The surface that the binder covered on its target, a helix-turn-helix domain protein from Burkholderia, was formed by several helices and the loops beside them. It offered a hydrophobic patch of leucine, isoleucine and valine side chains, stretches of backbone open to hydrogen bonding, and a positively charged region built around two adjacent arginines. All structures and outcomes described here were computed, not measured by experiment.

Target sequence: MHQMNRAEVSVSRDPVNFACENRTMTKVIRSSTSPQREFLLEALSTLGVTQETFAASIGTTRRTVENWMASPDSTASRKMPDMVWLFVDEILAPPAAEMSVPAGVSASQPQRRFLLDAMNLLGMSRVEFARRIGVPRRTLENWLADPGATEHRTLSELARRFVQLILLRAASVTRVDNLN

Starting binder, a minibinder of 69 residues: SRRWRIMQRFRLFLVAYVDLLDRLAAVRRRKAESGGDGDDDDDEEEIEKLEKEIEELFKELKKLSKMLQ

A model of the two together, with the target as the first chain:
């Protein structure tokens, strides 16, 4: 797939000149600032929350957020997953309707049932859903695997919360449509 | 706008609140099923922590909800 698609999703594609997004621009950004650090700083400023509150709210640790924001030169620096980019974008998206808690879908369900119920409510295939939440299809398949299987992977709190946010926004849209 | 930013913060806290409520229910169910063996202290401590976090989020959500009206 195009290198541009990933870089453009990661906000580093904001410059009007695509030639400036080559590997040389990335290297300069890593030496002084990073696109993910700037993205998170803007998100924190917009939300008016501390790093600690933000981390807790999205279901991760303060250290993990610190590592995402660390200088590219630091050994603590960690690449921010695509899912985190999409989750923060979802939080920051313009509000269009009242949000509500969907009846009947609970994150306390076993993760396979939670994910299957979510895909069913959203009308999405596994391929579409994996793309929607920014994970490889294999990662989703591993979440759906039997708990005893070697490939089974535990659904993280962050992933669970992102899926719940998508469902909350979908429920709001459905209710608006039902009024018509 | 300022209303937009308030709604974004509301979304952030709401998703955390809903998840913590689900987790609290799960811990309470696990404690009830265990019958009060040696794990009770850890479960009670987690329940207390969750209840405190949920109460704080609820207060913030009420404040934000009032600002949106």
């Amino acid at each position: 797939m195009h290198q541009m698609n990933r870089a453009e999703v990661s906000v580093s594609r904001d410059p009007v000149n695509f030639a400036c997004e080559n590997r040389t621009m990335t290297k300069v950004i890593r030496s002084s600032t990073s696109p993910q650090r700037e993205f998170l700083l803007e998100a924190l400023s917009t939300l008016g929350v501390t790093q600690e509150t933000f981390a807790a709210s999205i279901g991760t640790t303060r250290r993990t957020v610190e590592n995402w924001m660390a200088s590219p030169d630091s050994t603590a620096s960690r690449k921010m997953p695509d899912m985190v980019w999409l989750f923060v974008d979802e939080i920051l998206a313009p509000p269009a309707a009242e949000m509500s808690v969907p009846a009947g879908v609970s994150a306390s369900q076993p993760q396979r049932r939670f994910l299957l119920d979510a895909m069913n409510l959203l009308g999405m295939s596994r391929v579409e859903f994996a793309r929607r939440i920014g994970v490889p299809r294999r990662t989703l398949e591993n979440w759906l695997a039997d708990p005893g299987a070697t490939e089974h992977r535990t659904l993280s709190e962050l992933a669970r919360r992102f899926v719940q946010l998508i469902l909350l926004r979908a429920a709001s849209v459905t209710r608006v449509d039902n009024l018509n | 706008s300022r209303r937009w930013r308030i709604m974004q913060r509301f979304r952030l806290f709401l998703v955390a609140y809903v998840d913590l409520l689900d987790r609290l229910a799960a811990v309470r169910r696990r404690k009830a099923e265990s019958g009060g063996d040696g794990d009770d202290d850890d479960d009670e401590e987690e329940i207390e922590k969750l209840e405190k976090e949920i109460e704080e989020l609820f207060k913030e959500l009420k404040k934000l909800s009032k600002m949106l009206q």

The starting binder met the target with its first helix. Near the N-terminus, its W4 and M7 lay against target P95, while its Q8, R9 and R11 made hydrogen bonds to the target backbone. In the middle, binder L12, F13, L14 and V15 covered hydrophobic target residues, including V49, I91, L165 and L168. Farther along, binder D19 formed salt bridges with target R160 and R161, and binder D22 engaged the target loop from S106 to S108. Each variant was made from, and compared with, the best design so far, called the reference.

## Variant 1: M7R

With M7R in the binder, predicted binding worsened. M7 had rested against target P95, a flexible nonpolar side chain on a nonpolar ring. The variant could not be placed on the target with confidence, so no contacts could be assigned to the arginine. A charged group was plausibly a poor replacement beside the proline. The starting design remained the reference.

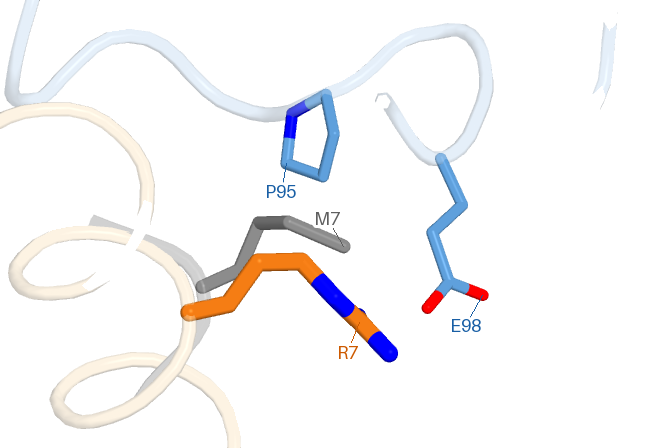
The M7R substitution is shown with target P95 and E98, with the old side chain in gray, the new one in orange and the target residues in blue. In every panel, a dashed line is a polar contact in that particular model; the text goes by what most predictions agree on, which may be fewer bonds.

## Variant 2: Q8A+R23Q

Under Q8A+R23Q, binding to the target was predicted to be far better. Q8 had lain against target L92 and hydrogen-bonded to its backbone. Alanine gave up that bond but fitted against both I91 and L92 of the target. Binder W4 now touched L92 and bonded to its backbone, and binder L12 reached target L47. At position 23, arginine had made no consistent contact, whereas glutamine grazed target E157, R160 and R161. Hydrogen bonds were lost from binder R11 to the target E90 backbone and from binder D22 to target S106.

The small alanine may have let the helix settle closer, and removing an arginine may have eased repulsion from the target's arginine pair. Neither substitution was tested alone, so the credit could not be divided. Both were carried forward in the new reference.

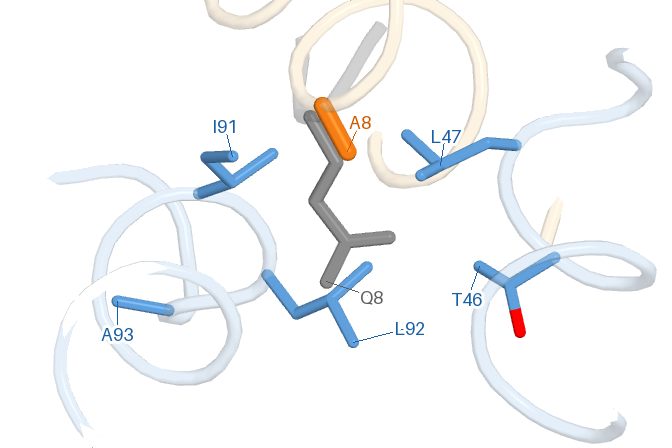
The Q8A substitution is shown with target T46, L47, I91, L92 and A93.

## Variant 3: R9Q+L20W

The R9Q+L20W variant was predicted to bind more weakly than the reference. R9 had only brushed target L47 and G48, whereas Q9 lay against L47 and hydrogen-bonded to its backbone. W20, like the leucine before it, scarcely reached target R161, so the large aromatic ring added no real packing. These contacts did not explain the decline, and neither substitution was kept.

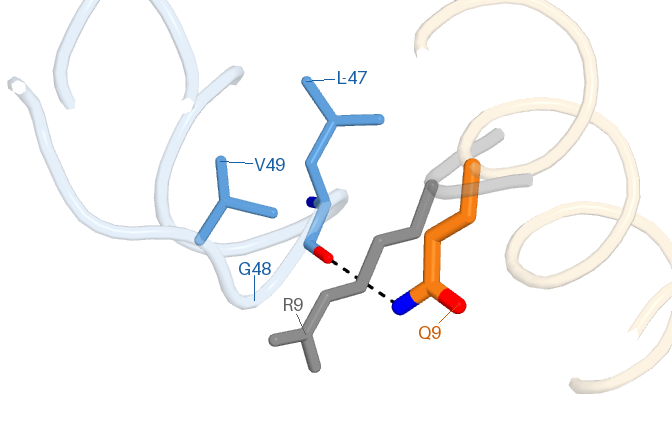
The R9Q substitution is shown with target L47, G48 and V49.

## Variant 4: L20Q

For L20Q, the computed verdict was a large improvement in binding. Glutamine made only the same glancing contact with target R161 as leucine had, and the differences appeared elsewhere. Binder V15 gained packing against target Q164, binder D19 gained a hydrogen bond to the same residue, and binder D22 recovered its bond to target S106. Meanwhile, binder R11 lost its packing against target I91 and L165 and its bond to the P94 backbone.

A polar side chain probably suited this charged edge of the interface better than a hydrophobic one, although the benefit seemed to be indirect. L20Q joined Q8A and R23Q in the reference.

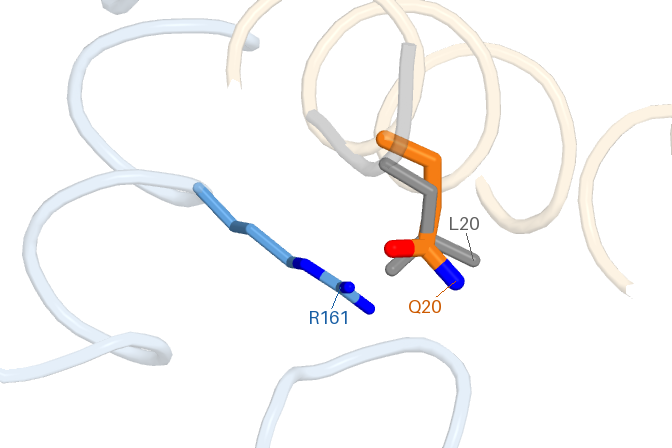
The L20Q substitution is shown with target R161.

## Variant 5: D40A+L57V

Under D40A+L57V, modelled binding was essentially unaffected. Binder position 40 lay in a loop and position 57 in the second helix, and neither made lasting contact with the target before or after substitution. Removing a charge and shortening a hydrophobic side chain away from the interface apparently mattered little. The reference was retained.

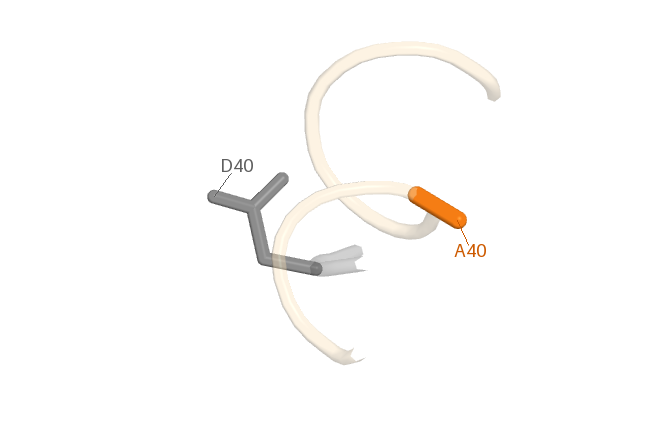
The D40A substitution is shown, with no target residue near enough to be drawn.

## Variant 6: Q20E+S65Q

The predicted binding of the Q20E+S65Q variant was on par with that of the reference. Glutamate turned the marginal contact at position 20 into a salt bridge with target R161. Q65, in the binder's second helix, just reached target L179, where serine had made no regular contact, and binder L14 gained packing against target M99.

The new salt bridge brought no net advantage in this pairing, perhaps because an exposed ion pair must compete with water for both partners. Neither substitution was adopted.

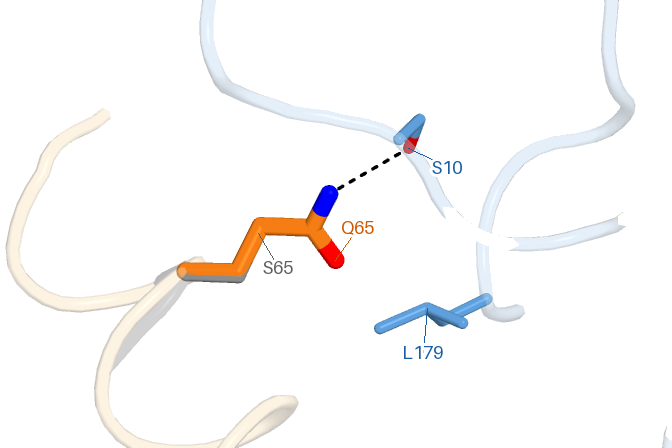
The S65Q substitution is shown with target S10 and L179, with the old binder laid onto the new pose.

## Variant 7: E53Q

With E53Q in the binder, predicted binding held steady. Neither glutamate nor its neutral amide counterpart engaged the target consistently from this site in the second helix. Binder D22 lost its hydrogen bond to target Q164 at no evident cost, which suggested that this bond was dispensable. The reference stayed as it was.

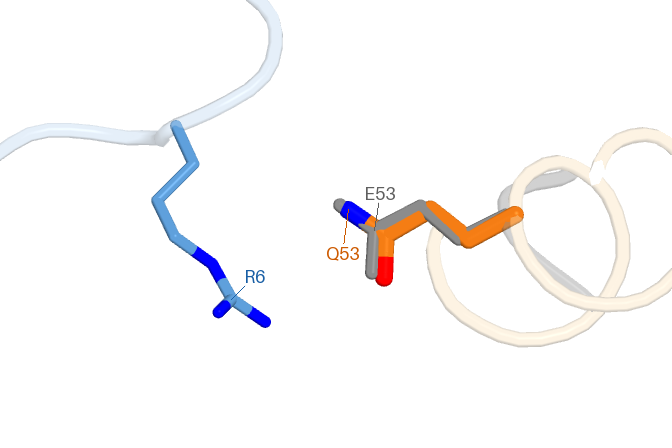
The E53Q substitution is shown with target R6.

## Variant 8: R5M

Under R5M, computed binding was about the same. Arginine and methionine both leaned on target T46 from the beginning of the first helix. This contact probably depended on the long aliphatic stretch that the two side chains share, with little contribution from the charge. R5 was retained.

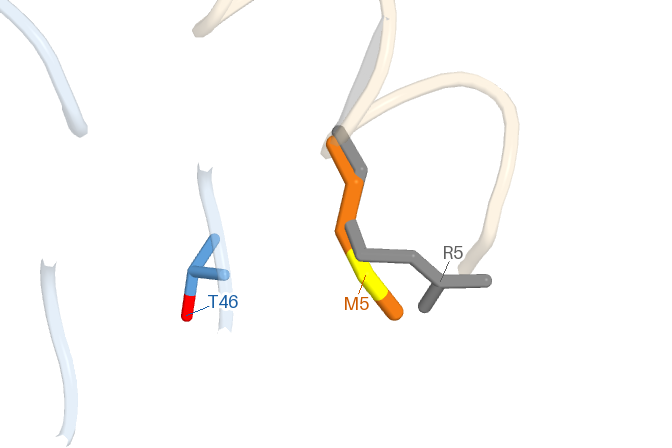
The R5M substitution is shown with target T46.

## Variant 9: L61R

The L61R variant was expected to bind more weakly than the reference. Neither side chain at this position in the second helix had a stable contact with the target. Elsewhere, binder R11 gained packing against target I91 and binder L14 against target M99, while binder D22 lost its bond to target Q164.

That bond had also disappeared with E53Q without harm, so the contacts offered no clear explanation. One possibility was that L61 helped hold the binder's helices together and that a charge disturbed their packing. The substitution was discarded.

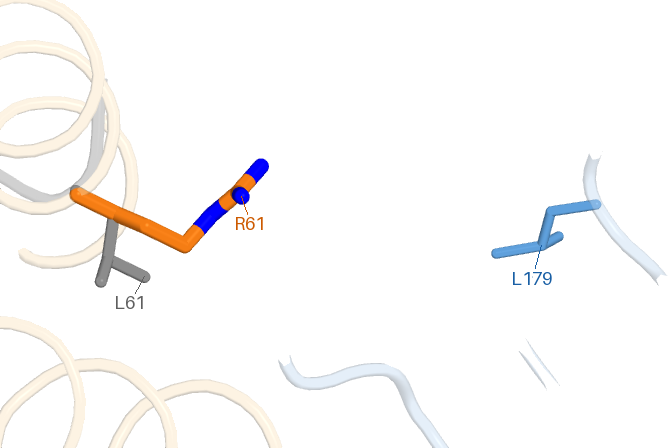
The L61R substitution is shown with target L179.

## Variant 10: W4M+D22M

For W4M+D22M, the verdict was a large decline in predicted binding. W4 had packed against target T46, L92 and P95 and hydrogen-bonded to the L92 backbone, but M4 held no contact reliably. D22 had lain along target S106, A107 and S108, bonding to S106, Q164 and the A107 backbone. M22 instead rested against target E157, R160 and R161, and the binder took a different pose.

Methionine has neither the broad ring and NH donor of tryptophan nor the carboxylate of aspartate. Changing two widely separated attachment points may have freed the helix to shift, but the share of each was unknown. Neither substitution was kept.

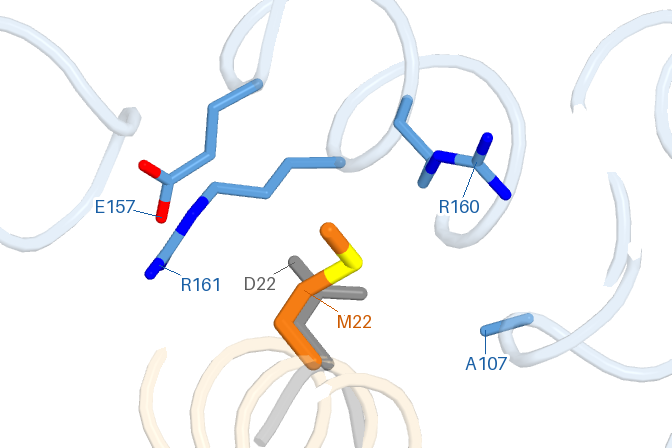
The D22M substitution is shown with target A107, E157, R160 and R161, with the old binder laid onto the new pose.

## Variant 11: R9K+Q69R

Under R9K+Q69R, predicted binding was largely unchanged. In the current reference, R9 lay against target L47 and hydrogen-bonded to its backbone. Lysine preserved the packing and the positive charge but lost the bond. Position 69, at the binder's C-terminus, had no persistent contact in either form, and binder L14 gained contact with target M99. The bond from position 9 thus appeared unnecessary, and the reference was retained.

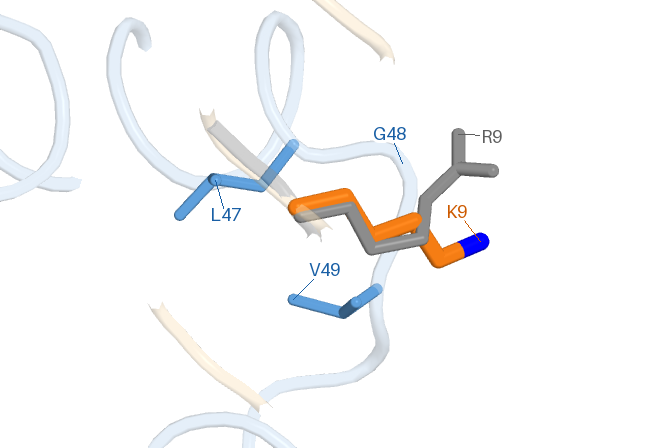
The R9K substitution is shown with target L47, G48 and V49.

## Variant 12: A8E

The modelled binding of the A8E variant was far weaker than that of the reference. A8 had tucked its methyl group against target L92, and with glutamate no reliable bound arrangement emerged. Size alone seemed an incomplete explanation, since the similarly sized glutamine had been accommodated in the starting design. Glutamate, however, is costly to bury beside nonpolar residues and cannot donate a hydrogen bond to a backbone carbonyl as glutamine can. Alanine stayed in the reference.

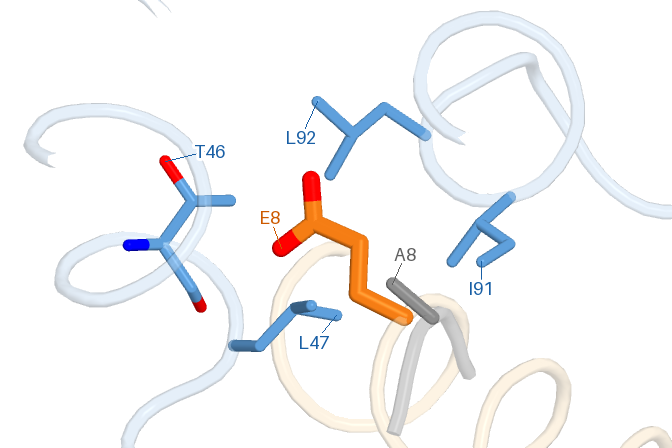
The A8E substitution is shown with target T46, L47, I91 and L92.

## Variant 13: R11F+L12V

With R11F+L12V in the binder, predicted binding worsened sharply. R11 had bonded to the backbone of target I91 and A93 and lain against M99, while L12 had nestled among target L47, V49, S57 and I91. The variant's placement was too uncertain to define new contacts.

A phenylalanine side chain cannot donate those hydrogen bonds, and valine is shorter than leucine and less favorable in a helix. Either substitution, or both, could have undermined the center of the interface. Both were discarded.

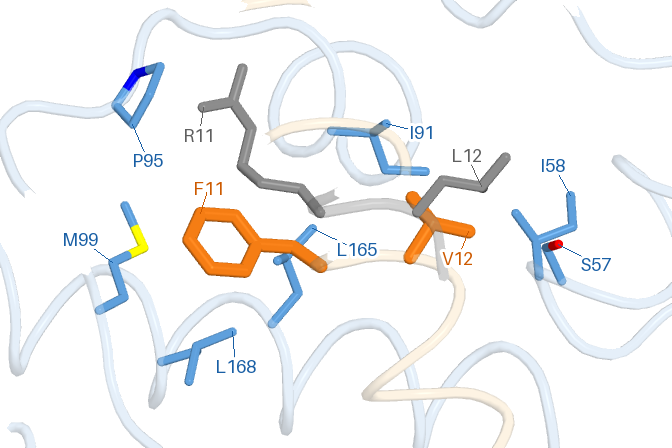
The R11F+L12V substitutions are shown with target S57, I58, I91, P95, M99, L165 and L168.

## Variant 14: R11K+D22A

Under R11K+D22A, binding was predicted to be about the same. K11 kept the bonds to the backbone of target I91 and A93 and the contact with M99, and it added a bond to the E90 backbone and packing against I91. A22 lost the aspartate's hydrogen bonds but still lay against target A107 and S108. Binder D19 gained packing against target Q164 and lost it against R160.

Lysine thus seemed able to replace arginine as a long hydrogen-bond donor. The bonds of D22 appeared expendable, unless gains at position 11 had masked their loss. This hinted, without proof, that the decline with W4M+D22M had arisen from losing W4 or from the bulk of M22. The reference did not change.

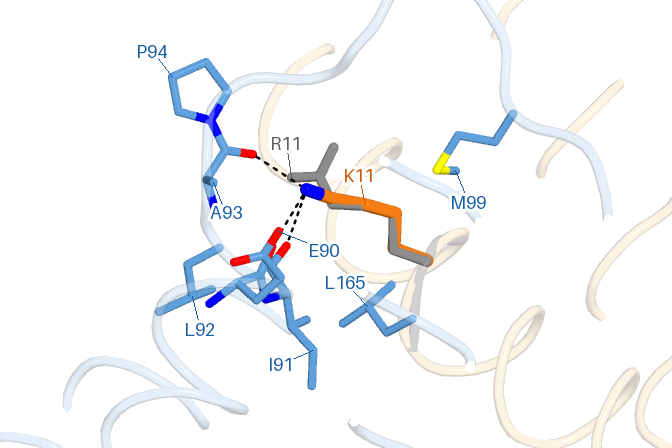
The R11K substitution is shown with target E90, I91, L92, A93, P94, M99 and L165.

## Variant 15: D40G

The computed binding of the D40G variant was comparable to that of the reference. Neither aspartate nor glycine made sustained contact with the target from the binder's loop. Together with D40A+L57V, this suggested that the side chain at position 40 contributed little. The substitution was not carried forward.

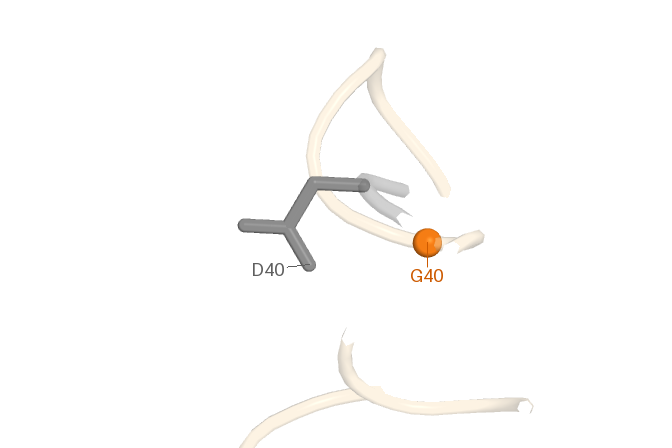
The D40G substitution is shown with the old binder laid onto the new pose and no target residue near enough to be drawn.

## The resulting design

The best design was Q8A+L20Q+R23Q. Its predicted binding was far better than that of the starting design, and its interface was modelled with confidence.

Final sequence: SRRWRIMARFRLFLVAYVDQLDQLAAVRRRKAESGGDGDDDDDEEEIEKLEKEIEELFKELKKLSKMLQ

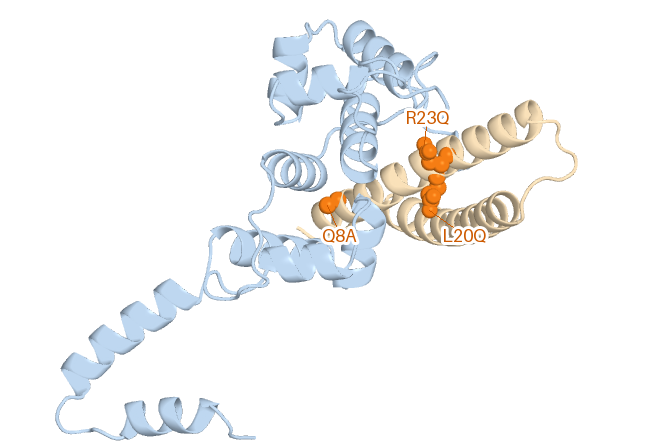
The whole final complex is shown with the target in pale blue, the binder in pale orange and the side chains that differ from the start as orange spheres.

The first helix carried the modelled interface, from binder W4 to R29. Near its beginning, the predictions favored tryptophan at position 4 against target L92 and P95, methionine over arginine at 7, and a small, uncharged alanine at 8. In the center, they favored a long donor, arginine or lysine, at 11 to reach the target backbone, and leucine at 12 in the hydrophobic patch. The preferences at 4, 11 and 12, and for alanine over glutamine at 8, rested on paired substitutions. Binder L14, V15 and V18 covered target L168, and binder D19 paired with target R160 and R161, although none of these was varied.

Beside those target arginines, the predictions favored polar residues without positive charge: glutamine or glutamate at binder position 20 and, less certainly, glutamine at 23, which in the final model bonded to the target A107 backbone. Aspartate or alanine fitted at 22, and positions 5, 9, 40 and 53 each tolerated at least one replacement. The predictions argued against arginine at 7 or 61, glutamate at 8, and the combinations R9Q+L20W, W4M+D22M and R11F+L12V. Overall, they favored a helix with close nonpolar packing and backbone hydrogen bonds along its first turns, followed by acidic or neutral polar side chains facing the target's positive edge.